Engineer: The target is a carrier domain-containing protein from Phytohabitans rumicis.

Target sequence: MQMADDLRHAGWPAREDIIAILAEVGQRPPELVSERIDSLELARLVYEMEYRYDVHLDLTDERLVQMSTVGGAADVVRAARAAADG

Starting nanobody, numbered sequentially along the chain: QVQLQESGGGLVQAGGSLRLSCAASGSSISDALLDWDRQAPGKQRELVATISSGGTTFYADSVKGRFTISRDNAKNTVYLQMNSLKPEDTAVYYCNALRRDRGGILVAYWGQGTQVTVSS

The predicted pose of the binder on its target:
Amino acid sequence: MQMADDLRHAGWPAREDIIAILAEVGQRPPELVSERIDSLELARLVYEMEYRYDVHLDLTDERLVQMSTVGGAADVVRAARAAADG
Amino acid sequence: QVQLQESGGGLVQAGGSLRLSCAASGSSISDALLDWDRQAPGKQRELVATISSGGTTFYADSVKGRFTISRDNAKNTVYLQMNSLKPEDTAVYYCNALRRDRGGILVAYWGQGTQVTVSS
């Protein structure tokens, strides 16, 4: 069993999970992560989701816009996981 | 490969206006999500404005109503119109582009920055 399986519960990712990833890639404390995600952060977040966490994202312009916020990114990833499971 | 070059920065009095331009070369950015970010001395970099390839825009609360992002895909250029400038807008402004490369991978491109200084 991979360590990532513990992170794949139905509620993952929550806002806090997205914040933790952005804090790591942006080399900043989580409390300083803004709600708005810039282009560099978004590129790294998508990379982490697809290759580190094995979540396939079908990224249209609409979904990229939705993913430019922390809450939107959590929603898009959760929806992508639900579609893959179901 | 995309190269981004910002221009239009400078020194301006509070209440004044500036228009920043970011010209892309190397390939088209018409399919890109485009940002303006800024970084003031001793502060963290912050997102100022975003415009999607479809024209959807977002603004930081601190600039809403004063700044307008726009794009001209025919000129391969993104703009930031900055009105009612305040000393706290003083920063280096960067333009950024997020687009897919020919392999389908999202890649971010970052400009060198242009200094905006707003005097009181």

Analyst: Every structure here, and every gain, loss or tie in binding, is a computational estimate rather than a measurement.

Engineer: The first step combines L33F in CDR1, S53G and F58W in CDR2, and L106F in CDR3. Leu33 grazes target Ser39 and Leu42, and Ser53 hydrogen-bonds to target Asp61. Phe58 rests on target Arg36 and Val65, and Leu106 on target Val46 and Leu64. Is this variant predicted to strengthen or weaken binding?

Analyst: Predicted to strengthen it, so this becomes the parent sequence. Phe33 reaches target Val65 and Ser68, Gly53 bonds to target Asp61 through its backbone, Trp58 keeps target Arg36, and Phe106 meets target Leu59 and Leu64. Binder Gln44 loses its hydrogen bond to target Arg28. The new rings may cover the hydrophobic surface better, but no single replacement can take the credit.

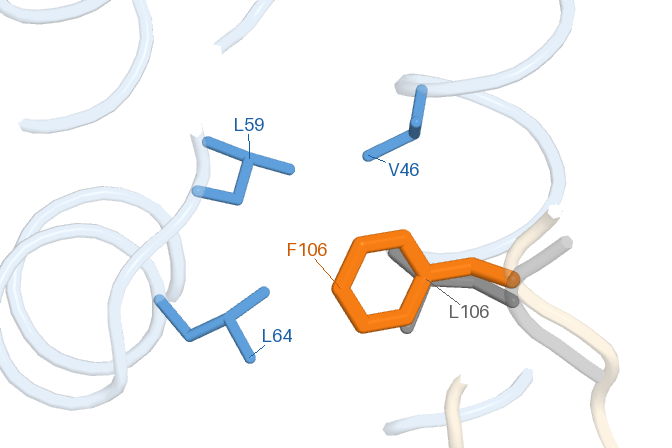
L106F near target Val46, Leu59 and Leu64, with the old side chain gray, the new one orange and target residues blue. Here and below, any dashes link polar atoms that lie close in one sampled model; the description keeps to bonds found in a majority of the models.

Engineer: Ala108 in CDR3 sits against target Leu40. With A108K, does the modelled binder become less sticky?

Analyst: Yes, far less sticky in the prediction, with no reliable placement on the target. A long, charged lysine probably suits this hydrophobic spot poorly.

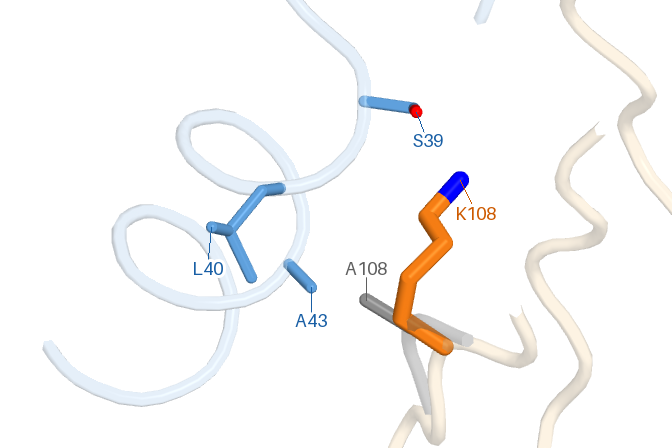
A108K beside target Ser39, Leu40 and Ala43.

Engineer: Phe33 lies on target Val65 and Ser68, and Gly54's backbone bonds to target Asp61. In CDR3, Arg100 bonds to the backbone of target Leu59, and Tyr109 brushes target Leu40. Should I prioritize F33V, G54S, R100Q and Y109G together?

Analyst: No, deprioritize them; predicted binding falls sharply, and the complex is uncertain. Several contacts are at stake at once, so the cause stays open.

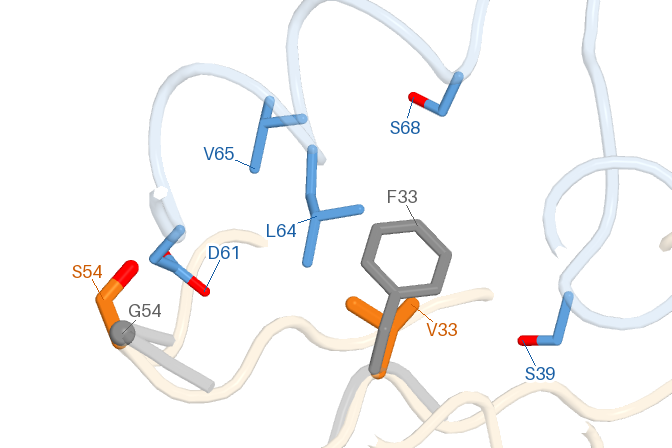
F33V and G54S laid onto the parent's pose, near target Ser39, Asp61, Val65 and Ser68.

Engineer: What is your best estimate for F33N alone, replacing the ring against target Val65 and Ser68?

Analyst: It roughly preserves binding, by this estimate, and the parent sequence stays. Asn33 only skims target Ser39 and Leu64, while binder Ser52 and Gly54 lose their bonds to target Asp61. The contacts don't explain why this costs so little.

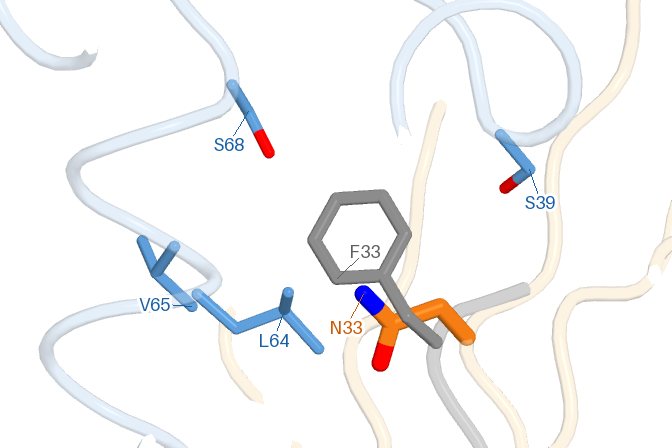
F33N among target Ser39, Leu64, Val65 and Ser68.

Engineer: Take F33V, L34H, G54R and W58Y. Phe33 touches target Val65 and Ser68, Leu34 has no steady partner, Gly54 bonds to target Asp61, and Trp58 leans on target Arg36. Is binding predicted to strengthen or weaken?

Analyst: Predicted to weaken greatly, with no trustworthy binding arrangement. Arginine might seem a match for target Asp61, but could disturb a loop that uses its backbone there. Any of the other replacements could also be responsible.

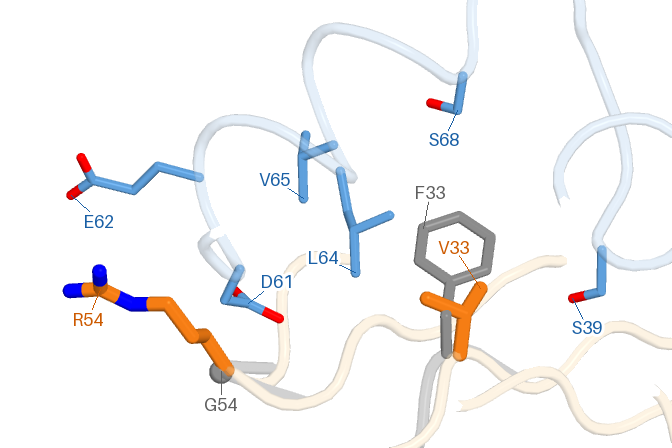
F33V and G54R laid onto the parent's pose, near target Asp61, Glu62, Val65 and Ser68.

Engineer: Phe33 and CDR2's Thr56 both contact target Val65, Gly53 bonds to target Asp61, and Trp58 meets target Arg36. With F33I, G53S, T56V and W58F, does the binder become less sticky?

Analyst: Yes, much less by prediction, and its position is unresolved. Ser53 and Phe58 both occur in the starting design, so familiar residues are no guarantee in a new combination.

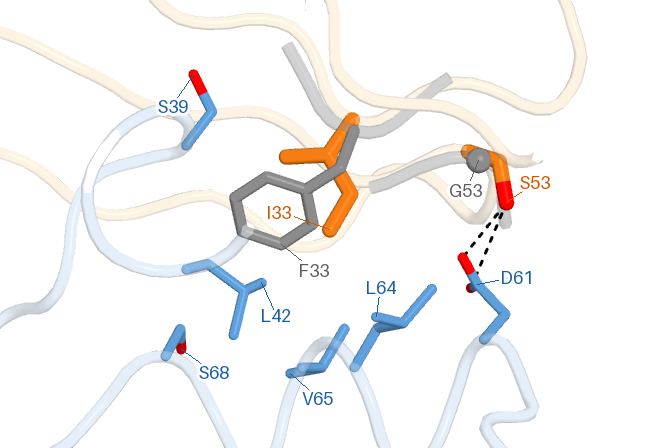
F33I and G53S near target Leu42, Asp61, Val65 and Ser68.

Engineer: Should I prioritize F33Q, exchanging the ring on target Val65 and Ser68 for a glutamine?

Analyst: No, predicted binding falls. Gln33 hydrogen-bonds to target Ser39, but the ring's packing goes, as does binder Ser52's bond to target Asp61. Since asparagine is tolerated, polarity alone can't be the reason; the longer side chain may fit less well.

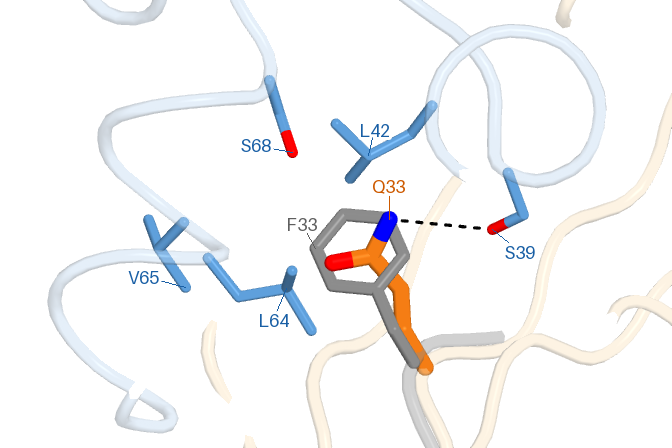
F33Q among target Ser39, Leu42, Val65 and Ser68.

Engineer: Leu98 in CDR3 nestles against target Ser39, Leu42 and Ala43. Do you estimate that L98H strengthens, weakens or preserves binding?

Analyst: Weakens it severely, by this estimate, leaving no dependable model of the complex. A rigid, polar ring may be hard to accommodate against this helix.

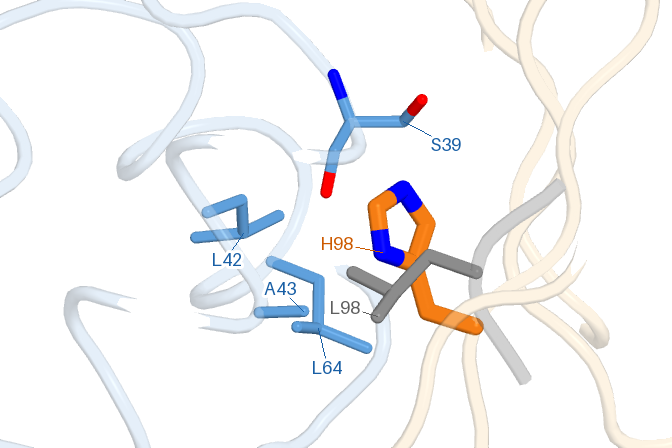
L98H facing target Ser39, Leu42, Ala43 and Leu64.

Engineer: Ser52 in CDR2 hydrogen-bonds to target Asp61. Which way is S52N predicted to move binding?

Analyst: Strongly downward, in the prediction. Asn52 rests on target Val65 instead, and binder Gly54 also loses its bond to target Asp61. Serine's small hydroxyl probably fits this loop better, though F33N sheds the same bonds harmlessly, so their loss isn't the whole explanation.

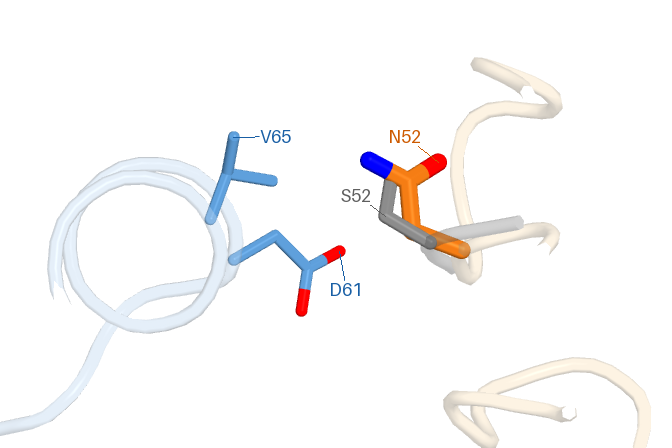
S52N beside target Asp61 and Val65.

Engineer: Thr56 contacts target Val65. With T56W, does the binder become less sticky?

Analyst: No, it is predicted to become stickier, and T56W joins the parent sequence. Trp56 keeps the contact with target Val65, while binder Phe33 now also reaches target Leu42. The broad indole probably covers more nonpolar surface and may help seat the neighboring ring.

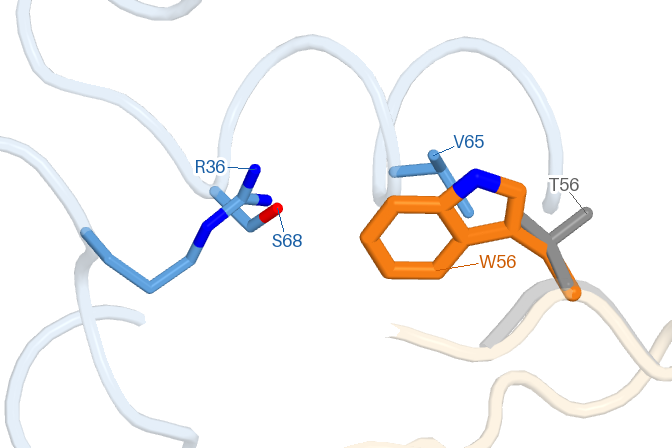
T56W near target Arg36, Val65 and Ser68.

Engineer: Asn96, at the base of CDR3, touches target Leu40. Should I prioritize N96F?

Analyst: No, predicted binding drops steeply, and no convincing complex emerges. Phenylalanine suits leucine chemically, but there may be too little room here.

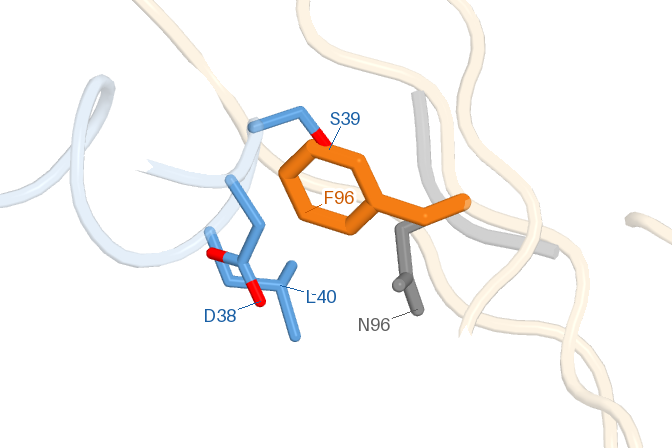
N96F laid onto the parent's pose, near target Asp38, Ser39 and Leu40.

Engineer: Asp101 in CDR3 has no lasting contact with the target. What is your estimate for D101T?

Analyst: It preserves binding, by this estimate, and isn't carried forward. Thr101 finds no steady partner either, so the charge here seems to matter little.

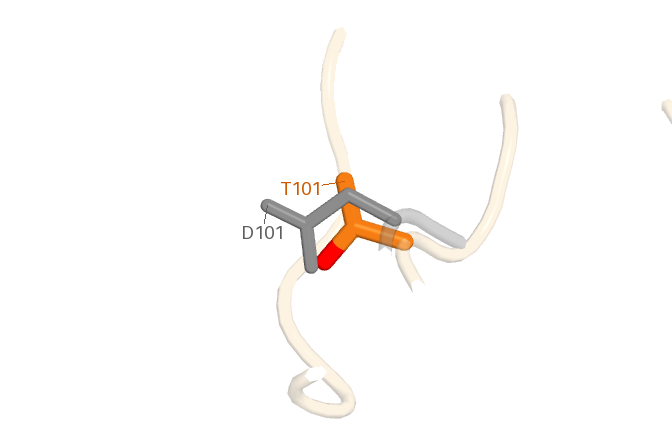
D101T, with no target residue close enough to be drawn.

Engineer: Consider D35N, G53K, F106W and A108L. Asp35 in CDR1 bonds to target Ser39's side chain and backbone, close to the like-charged target Asp38. Gly53 bonds to target Asp61, Phe106 lies on target Leu59 and Leu64, and Ala108 grazes target Leu40 and Ala43. Is binding predicted to strengthen or weaken?

Analyst: Predicted to weaken greatly, and the binder shifts. Asn35 touches target Ser39 without bonding, Lys53 hardly reaches target Asp61, and Phe33 leaves target Val65 and Ser68.

There are gains too. Trp106 contacts target Val46, Glu50 and Leu59 and bonds to target Leu57's backbone, while Leu108 presses on target Leu40 and Ala43. Binder Asp37 bonds to target Ser39, Arg100 forms a salt bridge with target Glu50, and Ile105 meets target Tyr47. These apparently fail to repay the lost contacts.

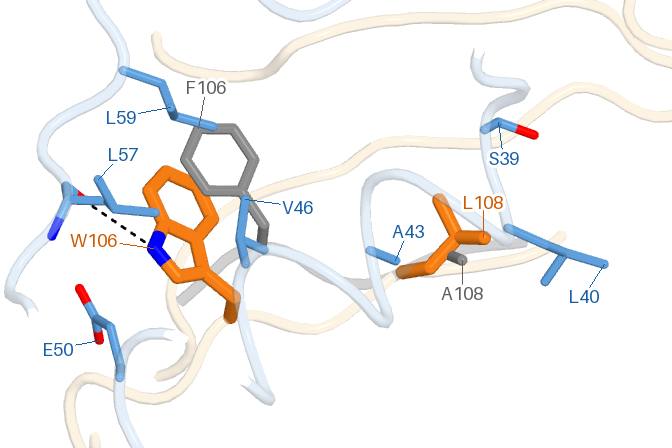
F106W and A108L near target Leu40, Ala43, Val46, Glu50, Leu57 and Leu59.

Engineer: Phe33 now sits among target Leu42, Leu64, Val65 and Ser68. Does F33Y make the binder less sticky?

Analyst: Yes, less sticky by prediction. Tyr33 keeps the hydrophobic contacts, touches target Ser39 and hydrogen-bonds to target Ser68. That bond may not offset the cost of fitting a hydroxyl in and stripping away its water.

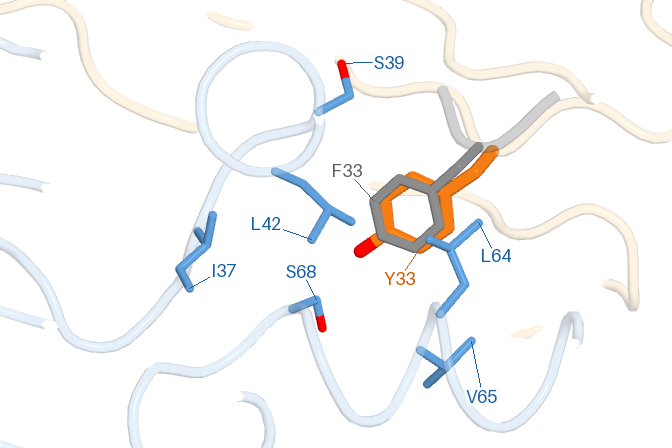
F33Y among target Ser39, Leu42, Leu64, Val65 and Ser68.

Engineer: Phe33 occupies that same patch, Asp35 bonds to target Ser39, Gly54 bonds to target Asp61, and Phe106 covers target Leu59 and Leu64. Should I prioritize F33V, D35A, G54N and F106L together?

Analyst: No, predicted binding falls a long way, with no credible placement. Removing both rings along with Asp35's bonding group plausibly takes away too much, though their shares can't be separated.

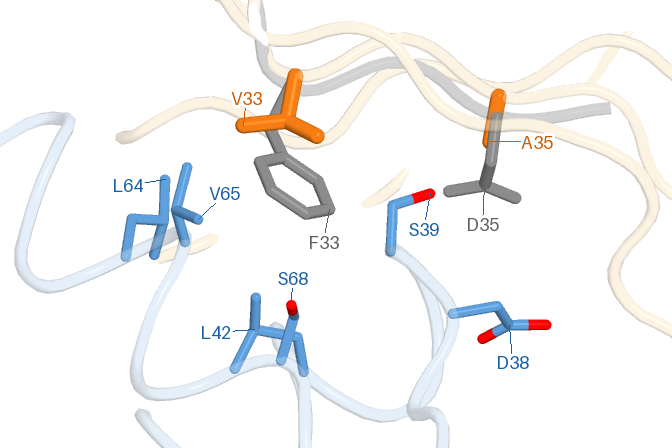
F33V and D35A laid onto the parent's pose, near target Asp38, Ser39, Leu42 and Val65.

Engineer: What do you estimate for G54F, A97V, L98N and F106L? Gly54 bonds to target Asp61, Ala97 brushes target Ser39, Leu98 meets target Leu42 and Ala43, and Phe106 meets target Leu59 and Leu64.

Analyst: They weaken binding greatly, by this estimate, and the arrangement is uncertain. Every variant replacing Gly54 has fared badly, but always alongside other changes, so the case for glycine is only suggestive.

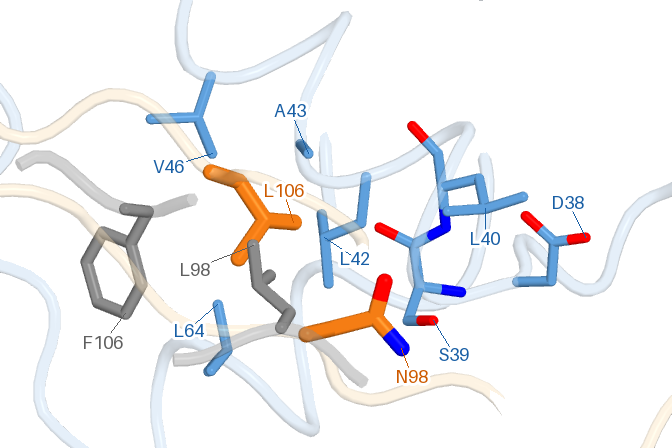
L98N and F106L laid onto the parent's pose, near target Leu42, Ala43, Val46 and Leu64.

Engineer: Is L98Y, replacing the leucine against target Leu42 and Ala43, predicted to strengthen or weaken binding?

Analyst: Predicted to weaken it drastically, with no reliable fit. As with histidine, a ring may crowd the target's helix.

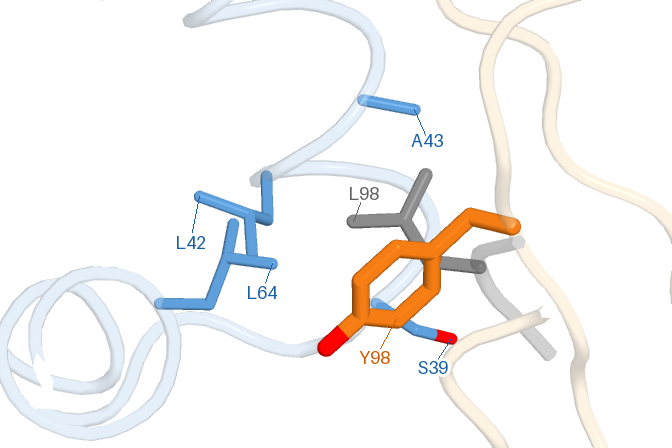
L98Y facing target Ser39, Leu42, Ala43 and Leu64.

Engineer: Gly53 bonds to target Asp61, Trp56 covers target Val65, Trp58 meets target Arg36, and Leu98 touches target Leu42 and Ala43. With G53Y, W56I, W58M and L98W, does the binder become less sticky?

Analyst: Yes, far less in the model, which can't place it with confidence. Another ring at binder position 98 could cause crowding, but the CDR2 replacements may contribute as well.

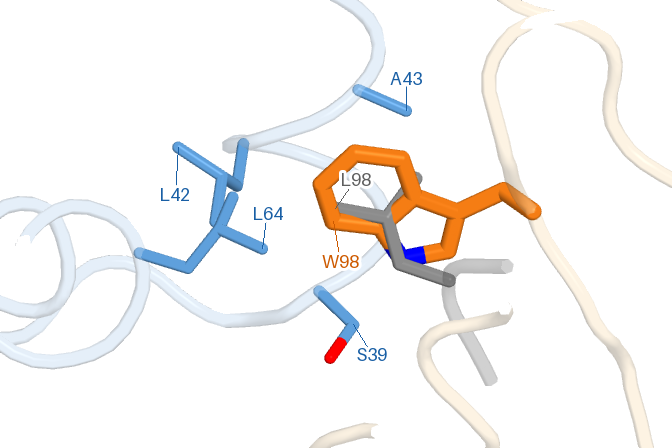
L98W near target Ser39, Leu42, Ala43 and Leu64.

Engineer: Should I prioritize L98A, shortening the side chain that touches target Leu42 and Ala43?

Analyst: Yes, prioritize it; predicted binding rises, and it enters the parent sequence. Ala98 rests on target Ser39, and binder Phe106 gains target Leu42. Binder Arg100 forms a salt bridge with target Glu50, and Ile105 settles on target Tyr47. The smaller residue probably lets CDR3 sit closer, which also fits the poor showing of rings here.

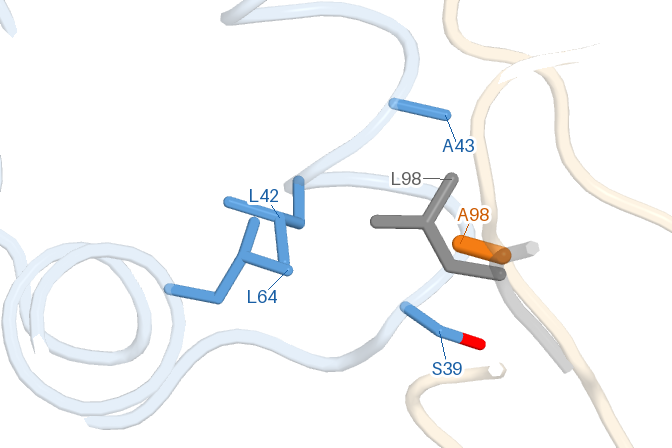
L98A facing target Ser39, Leu42, Ala43 and Leu64.

Engineer: Which design comes out best overall?

Analyst: The one carrying L33F, S53G, T56W, F58W, L98A and L106F. It is predicted to bind far better than the start, with a confidently modelled interface.

Its sequence is: QVQLQESGGGLVQAGGSLRLSCAASGSSISDAFLDWDRQAPGKQRELVATISGGGWTWYADSVKGRFTISRDNAKNTVYLQMNSLKPEDTAVYYCNAARRDRGGIFVAYWGQGTQVTVSS

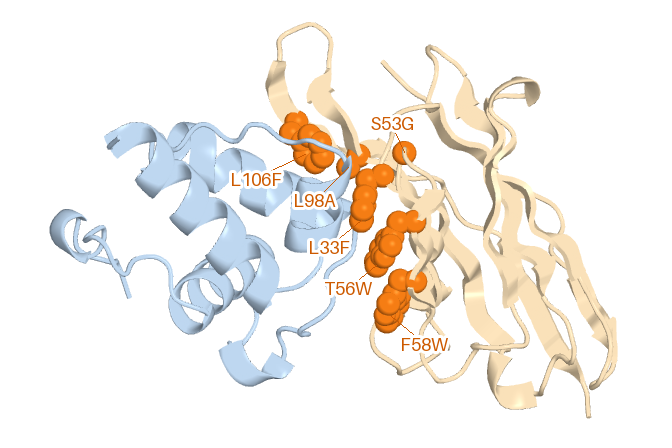
The whole final complex, with the target pale blue, the binder pale orange and side chains that differ from the start as orange spheres.

Engineer: So what does this target want from a binder?

Analyst: The predictions favor aromatic cover for its hydrophobic helical surface: binder Phe33 on target Leu42, Leu64 and Val65, Phe106 across target Leu42, Val46, Leu59 and Leu64, and Trp56 on target Val65 and Arg36. Trp58 also meets target Arg36, though neither it nor Phe106 is tested alone. They favor a small alanine at binder position 98, with Ile105 reaching target Tyr47 and Tyr51.

The favored polar contacts are binder Asp35 with target Ser39, Arg100 with target Glu50, and the compact Ser52, Gly53 and Gly54 turn with target Asp61.

On the binder, the predictions argue against rings at 96 or 98, lysine at 108, asparagine at 52, and glutamine or tyrosine at 33, even though both make a new hydrogen bond there.